Designing a minibinder against a Segetibacter DUF4348 domain-containing protein

Target sequence: MEPLFEAKALYENEYVLYNIYRIERERYKAELIVNDDEEDKTTAPKELFVTKKNGKWHIEDSTFNELGLTLGIEIDAFNNGYGALLGRIGVT

Starting binder sequence: SLEEEFIELMKAMLRTLREIIREAEENGEDIDDDEAIERFRKRFDYGEHEGIAKLLEEDEIVMLAKFLLDIIKQDIDQAEVILDRLRPRQ

Computed backbone of the complex, before any changes:
């Protein structure tokens, strides 16, 4: 299964990258992208599940609510066409 | 930069949308997204953002407003902080 896109999120003052997969209509899996030499240096969760309910993102592991919220908003941006708009006007 | 100008436009749009939602709440009105966007289109003064706004099509303005309303629904008080998290790091 190919990811929908790669999301960048700020976690503990460092940017981390996640592959985003749509597993149900309103439920997504985020898998951490790590290099072999960085595997032991991150405290970011290797995977997260986020679900949008009644217009709000819910994170299954509440320990990572802030990270999960960021990823959810990145998913909203992807689904709304925000990245395509940025490309069209020359921001990216 | 163009990116910074775009983010500042989005922040200005967010503030106007948030005002509309708060005013509706104070008045006991139950408005949906379409009504909020219609009020936004009539009310929003581009001001210093007119230059960057000219790059956008009308349907793109509406798309941005819908996206910003999703952020407001998530947390109206922290919406601007949430929007800042989308800012690409240089």
């Amino acid at each position: 299964m190919e990811p929908l896109f790669e999301a960048k999120a700020l976690y503990e003052n460092e940017y981390v990258l996640y592959n985003i997969y749509r597993i149900e209509r309103e439920r997504y899996k985020a898998e951490l992208i790590v290099n072999d030499d960085e595997e032991d240096k991150t405290t970011a969760p290797k995977e997260l599940f986020v679900t949008k309910k009644n217009g709000k993102w819910h994170i299954e592991d509440s320990t990572f609510n802030e990270l999960g919220l960021t990823l959810g908003i990145e998913i909203d941006a992807f689904n709304n066409g925000y990245g395509a708009l940025l490309g069209r006007i020359g921001v990216t | 930069s163009l990116e910074e100008e775009f983010i500042e436009l989005m922040k200005a749009m967010l503030r106007t949308l948030r005002e509309i939602i708060r005013e509706a709440e104070e008045n006991g009105e139950d408005i949906d997204d379409d009504e909020a966007i219609e009020r936004f289109r009539k009310r929003f003064d581009y001001g210093e953002h007119e230059g960057i706004a000219k790059l956008l099509e009308e349907d793109e303005i509406v798309m941005l407003a819908k996206f910003l309303l999703d952020i407001i629904k998530q947390d109206i008080d922290q919406a601007e902080v949430i929007l800042d998290r989308l800012r690409p790091r240089q």

All structures here, and all judgments of whether a change helps, harms or preserves binding, are computed rather than measured.

What is the expected outcome of D70W relative to the starting binder? Binding is likely much impaired, so the starting sequence remains the working design. Binder D70, on helix 4, forms a salt bridge with target K52, although it also lies near the like charge of target D76. Tryptophan removes that repulsion but gives up the bridge and adds a bulky ring, and the candidate cannot be placed reliably on the target. Either the lost charge or the added bulk could be responsible.

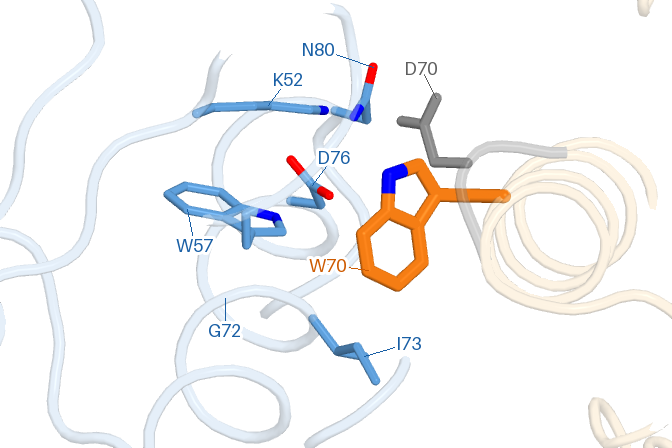
Binder change D70W, with the old side chain in gray, the new one in orange, and target residues including K52 and D76 in blue. Each close-up shows one of several predicted models, with close polar atoms joined by dashes; the text counts only contacts that most of the models share.

Is E57Y a keep, a cut, or indifferent? Indifferent; predicted binding is about flat, and the change is not carried forward. Binder E57 sits in a loop and only grazes target R88. Tyrosine rests against that arginine, as aromatic rings often do, but the closer contact brings no evident benefit.

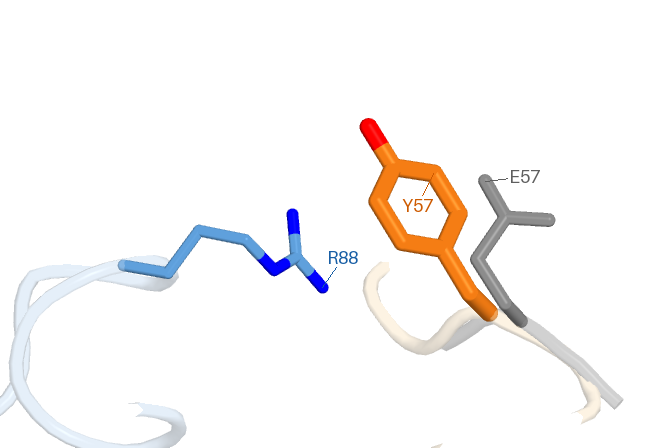
Binder change E57Y beside target R88.

How would E57D with F67M change the interaction? The pair is predicted to weaken it and is dropped. Binder F67, on helix 4, lies against target I73, D76, A77 and Y82, whereas methionine meets target Y82 and L86. The shorter D57 has no lasting target contact. The binder also shifts, rearranging its helix 1 contacts. Losing the broad ring is a plausible cause, though the two changes are not separated.

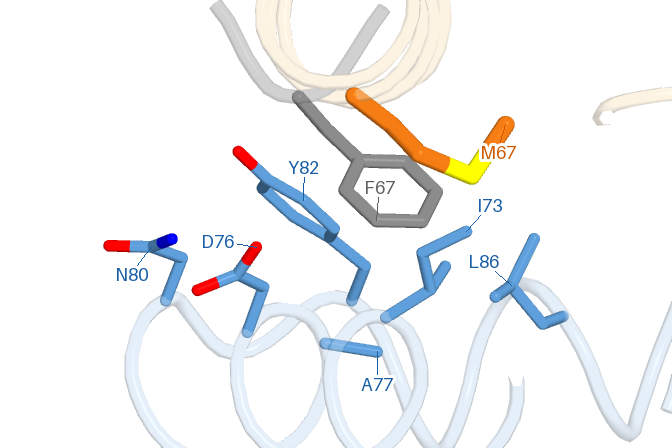
Binder change F67M among target I73, D76, A77, Y82 and L86.

How is I71N expected to compare with the working design? It likely binds far worse, so isoleucine stays. Binder I71, on helix 4, makes a hydrophobic contact with target I73, and with asparagine no dependable arrangement of the complex emerges. A polar amide probably pays a price for leaving water to face a side chain that offers no hydrogen bond.

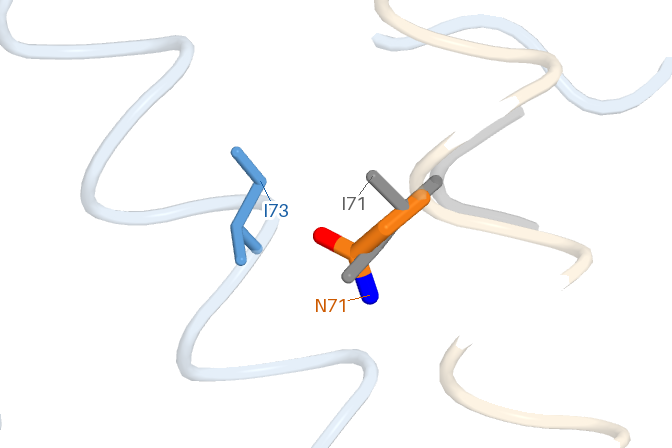
Binder change I71N opposite target I73.

What is the call on E3L together with L56N? Cut; predicted binding worsens sharply. Binder E3, on helix 1, touches target V91, and the binder's loop residue L56 nestles against target L85 and I89. With both changed, the model finds no convincing way to seat the binder. Putting asparagine against two hydrophobic side chains seems the likelier problem, but neither change is tried alone.

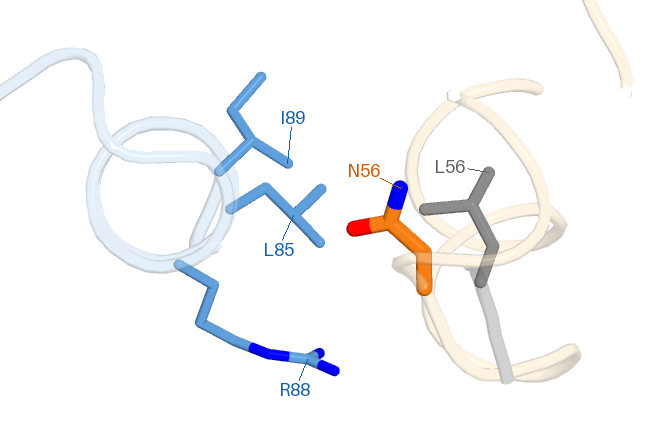
Binder change L56N near target L85, R88 and I89.

What would M10Q and A65L do to the interaction? They are predicted to strengthen it, and this candidate becomes the working design. Binder M10, on helix 1, leans on target Y82, and glutamine keeps that contact while adding a hydrogen bond to it. Binder position 65, on helix 4, makes no consistent target contact as either alanine or leucine. Elsewhere, binder Q74 gains a hydrogen bond to the backbone of target G55. An amide suits the partly polar tyrosine, but L65 could contribute through the binder's own fold, so the credit belongs to the pair.

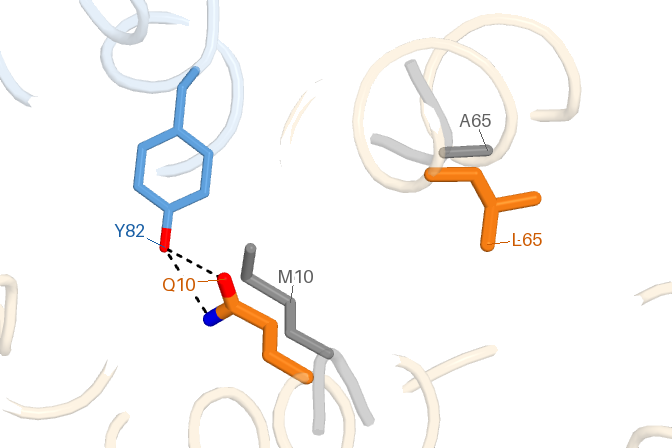
Binder changes M10Q and A65L, shown with target Y82.

What outcome is expected from L55I with D70E? Binding is likely comparable, and the working design stands. On binder helix 3, isoleucine preserves the backbone hydrogen bond from position 55 to target R88 and adds contact with target I89. Binder E70, like the aspartate, pairs with target K52 while lying near target D76. Both changes conserve the chemistry, which may be why they are tolerated together.

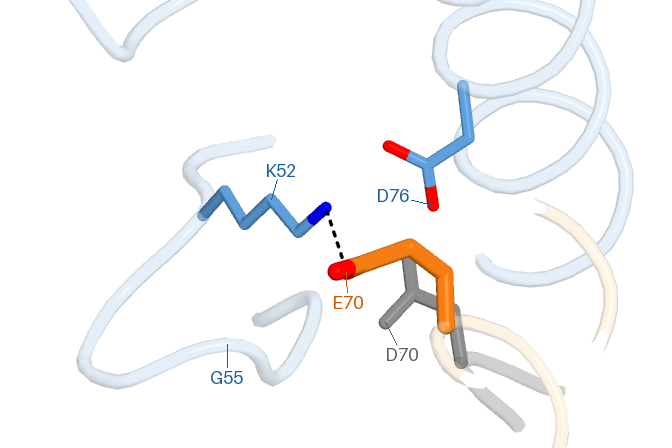
Binder change D70E with target K52, G55 and D76.

Should K73R be kept or cut? Cut; modelled binding worsens. Binder K73, on helix 4, only brushes target G55 and K56, and arginine brushes K56 alone. Binder R89 also loses its contact with target K8. The positive charge is preserved, and these small differences do not clearly explain the decline.

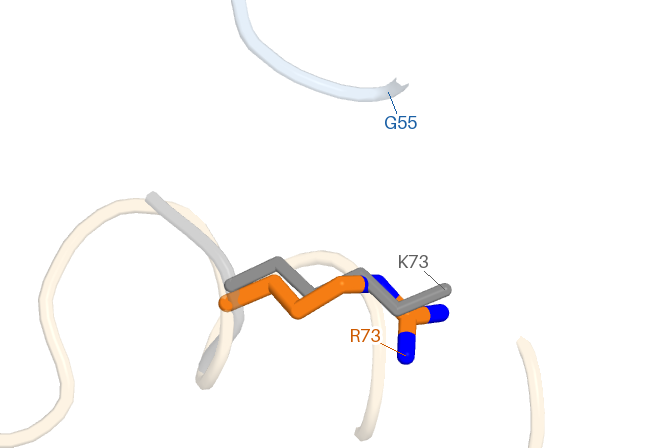
Binder change K73R beside target G55.

How would Q10M with M63K affect the interaction? They are expected to weaken it, so neither is adopted. Returning binder position 10 to methionine removes the hydrogen bond to target Y82. On helix 4, binder M63 fits against target N80, Y82 and L85, while lysine hardly reaches N80. Either loss could matter, and a new hydrogen bond from binder D70 to target N80 apparently does not compensate.

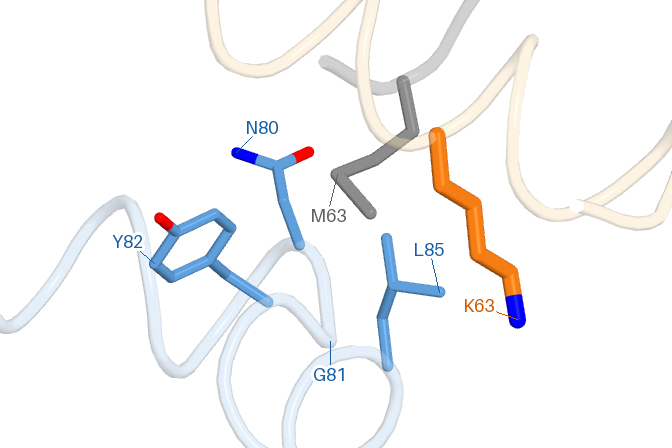
Binder change M63K near target N80, G81, Y82 and L85.

Where is E60P expected to leave binding? Likely far below that of the working design, which keeps its glutamate. Binder E60, early in helix 4, contacts target L85 and forms a salt bridge with target R88. Proline touches R88 but cannot pair with its charge, and the backbone hydrogen bond from binder L55 to that arginine also disappears. Proline's constrained backbone may add to the cost of losing these polar links.

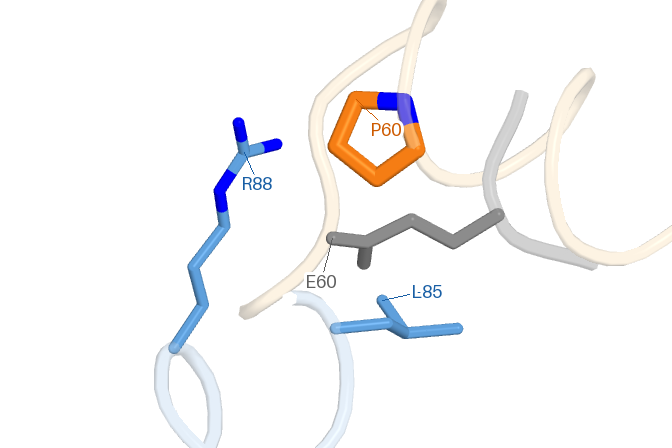
Binder change E60P with target L85 and R88.

Keep, cut, or indifferent for F6M plus F67L? Cut; computed binding worsens. Binder F6, on helix 1, spans target Y82, L86, I89 and V91, of which methionine retains only I89. At binder position 67, leucine still meets target D76, A77 and Y82 but loses I73. Reduced hydrophobic coverage may explain the result, though it cannot be assigned to either position.

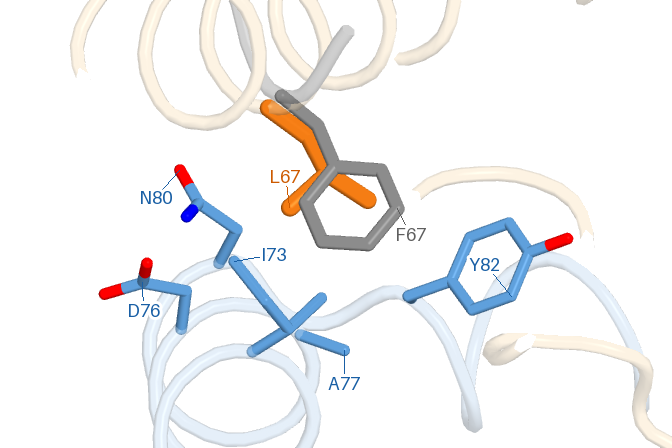
Binder change F67L among target I73, D76, A77 and Y82.

How would K73Y alter the interaction? It is predicted to weaken it greatly and is set aside. Binder K73 skims target G55 and K56, and tyrosine skims only K56. Farther away, binder F6 loses contact with target Y82, and binder I82 with target L69. The effect may be indirect, since the local contacts do not account for so large a drop.

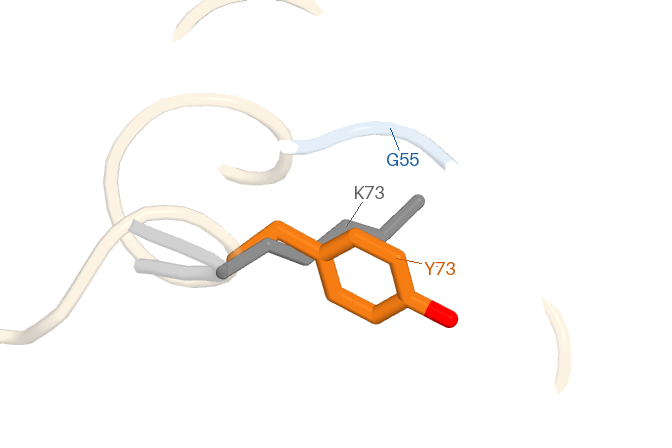
Binder change K73Y beside target G55.

What is the expected result of R85F? Binding is likely impaired, so arginine remains. Binder R85, on helix 5, lies along target E66 and forms a salt bridge with it. Phenylalanine makes only glancing contact with target L10 and E74. The change appears to surrender a charge pair without finding a snug hydrophobic site in exchange.

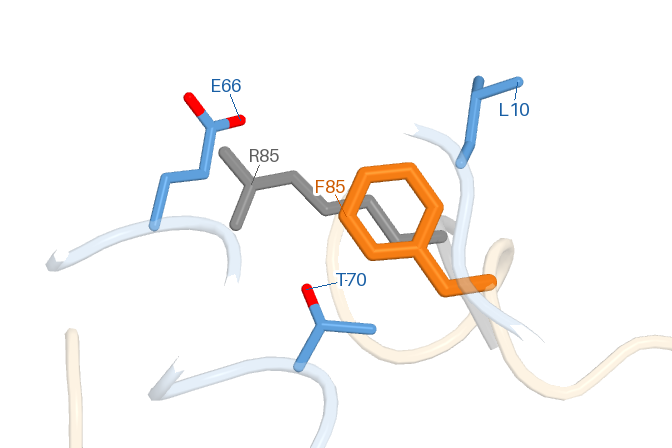
Binder change R85F near target L10, E66 and T70.

What is the verdict on L55V with F67Y? Cut; binding is predicted to worsen. Binder V55 keeps the backbone hydrogen bond to target R88 and adds contact with target I89. Binder Y67 holds on to target I73, A77 and Y82 but loses D76, and binder Q74 loses its hydrogen bond to target G55. The added hydroxyl may fit poorly here, although valine, which is less comfortable in helices than leucine, could also contribute.

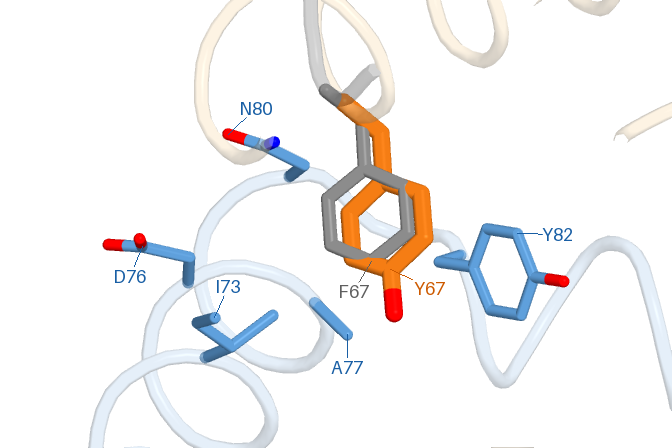
Binder change F67Y among target I73, D76, A77 and Y82.

How would L86F change the interaction? It is predicted to strengthen it, and it joins the working design. Binder L86, on helix 5, sits against target I73 and E74. Phenylalanine keeps both and extends to target A77 and Y82, while binder I82 regains contact with target I73. The larger ring probably covers this mostly hydrophobic surface more fully, outweighing some contact lost by binder F6 and F67.

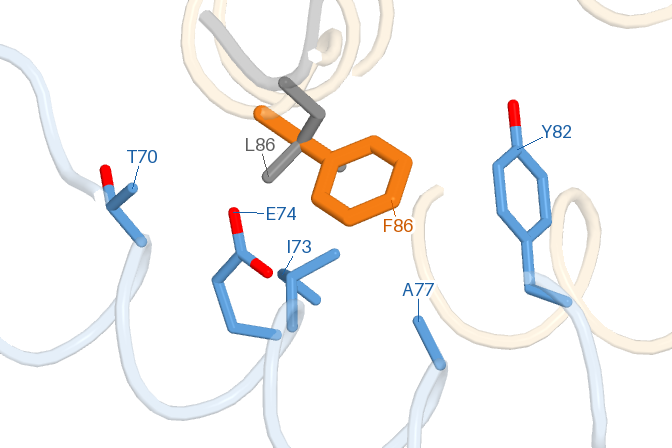
Binder change L86F with target T70, I73, E74, A77 and Y82.

How is F6L expected to fare against this working design? Binding is likely improved, and the change is carried forward. Binder F6 now presses against target Y82, L85, L86 and V91, whereas leucine only lightly touches the first three. Binder contacts with target I89 and V91 also fall away elsewhere. The contacts do not explain the gain, though a smaller side chain might let the rest of the interface settle more easily.

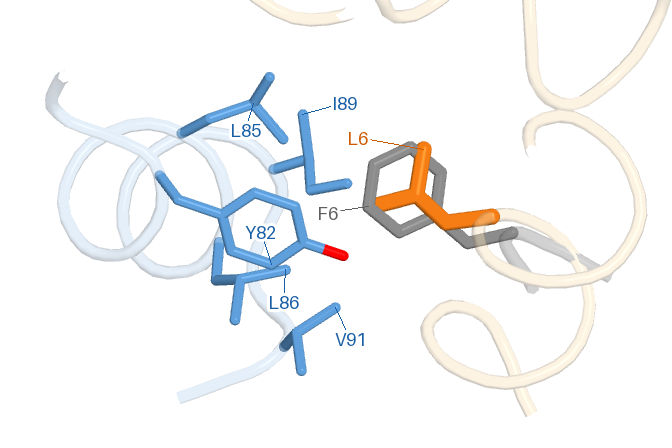
Binder change F6L near target Y82, L85, L86, I89 and V91.

Are E57S and I82A, made together, a keep or a cut? Cut; predicted binding falls steeply. In the working design, binder E57 now forms a salt bridge with target R88, which serine scarcely reaches. Binder I82, on helix 5, fits against target L69 and I73, while alanine retains just a faint contact with I73. A charge pair and hydrophobic packing vanish together, and their shares of the damage are unknown.

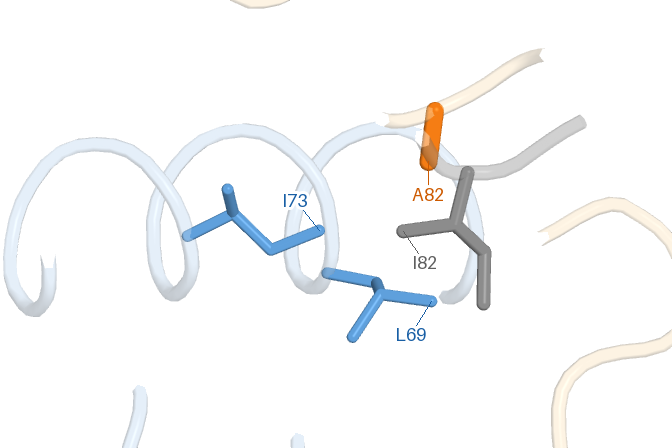
Binder change I82A opposite target L69 and I73.

What would R85I do to the interaction? It is expected to weaken it severely and is discarded. Isoleucine rests on target T70, but the salt bridge from binder R85 to target E66 is gone. Both an aromatic and a branched hydrophobic replacement fare worse than arginine, which suggests that its charge and reach are what matter here.

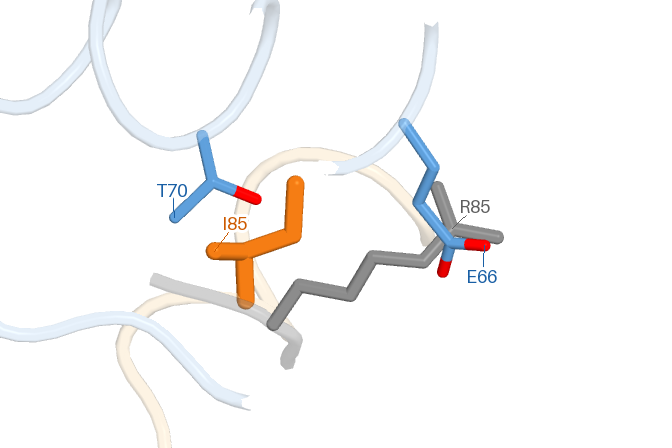
Binder change R85I with target E66 and T70.

What outcome is expected for I7V with K73P? Binding is likely much impaired, and the working design is retained. On helix 1, binder I7 has a marginal contact with target Y82 that valine does not sustain. Binder K73 now rests against target G55, whereas proline only grazes G55 and K56. Binder D70 also trades its salt bridge with target K52 for a hydrogen bond to target N80. Proline lacks the backbone hydrogen that a helix relies on and may distort helix 4, though its effect is not isolated.

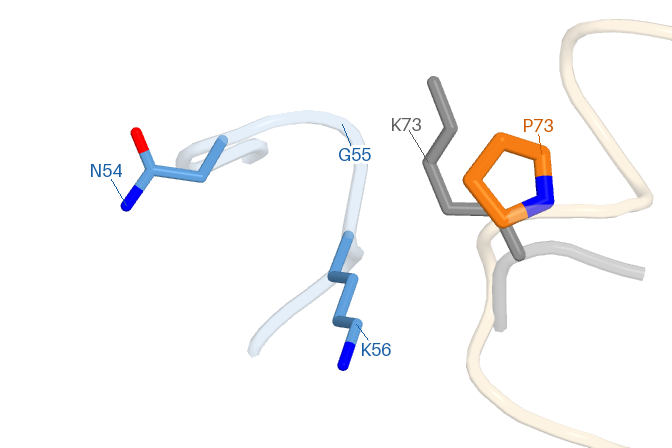
Binder change K73P near target N54, G55 and K56.

Which design comes out best overall? It is the one carrying F6L, M10Q, A65L and L86F, which is predicted to bind far better than the start and has a confidently modelled interface.

Final binder sequence: SLEEELIELQKAMLRTLREIIREAEENGEDIDDDEAIERFRKRFDYGEHEGIAKLLEEDEIVMLLKFLLDIIKQDIDQAEVILDRFRPRQ

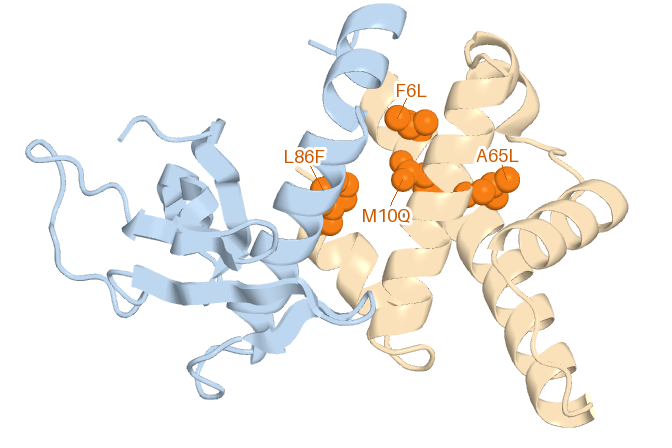
The whole final complex, with the target in pale blue, the binder in pale orange, and the side chains changed by F6L, M10Q, A65L and L86F as orange spheres.

What does this target want from a binder? The predictions favor hydrophobic coverage of target L69, I73, A77, Y82 and L85. The binder supplies it with phenylalanines at 67 and 86, isoleucines at 71 and 82, and L56, M63 and L64. Size has to be judged site by site, since phenylalanine is preferred over leucine at binder position 86 and the reverse holds at position 6.

Around that surface, the predictions favor complementary charges: binder D70 facing target K52, binder E60 facing target R88, and binder R85 facing target E66. Glutamate also appears acceptable at binder position 70. Glutamines provide hydrogen bonds, from binder Q74 to the backbone of target G55 and W57, and from binder Q10 to target Y82, although the gain with Q10 is seen only alongside L65.

In the binder, the predictions argue against asparagine at 71, tryptophan at 70, proline at 60, hydrophobic replacements for R85, and arginine or tyrosine in place of K73. They also disfavor replacing F67, shrinking I82, making L56 or M63 polar, and putting proline at 73, but those cautions are less certain because each comes from paired changes.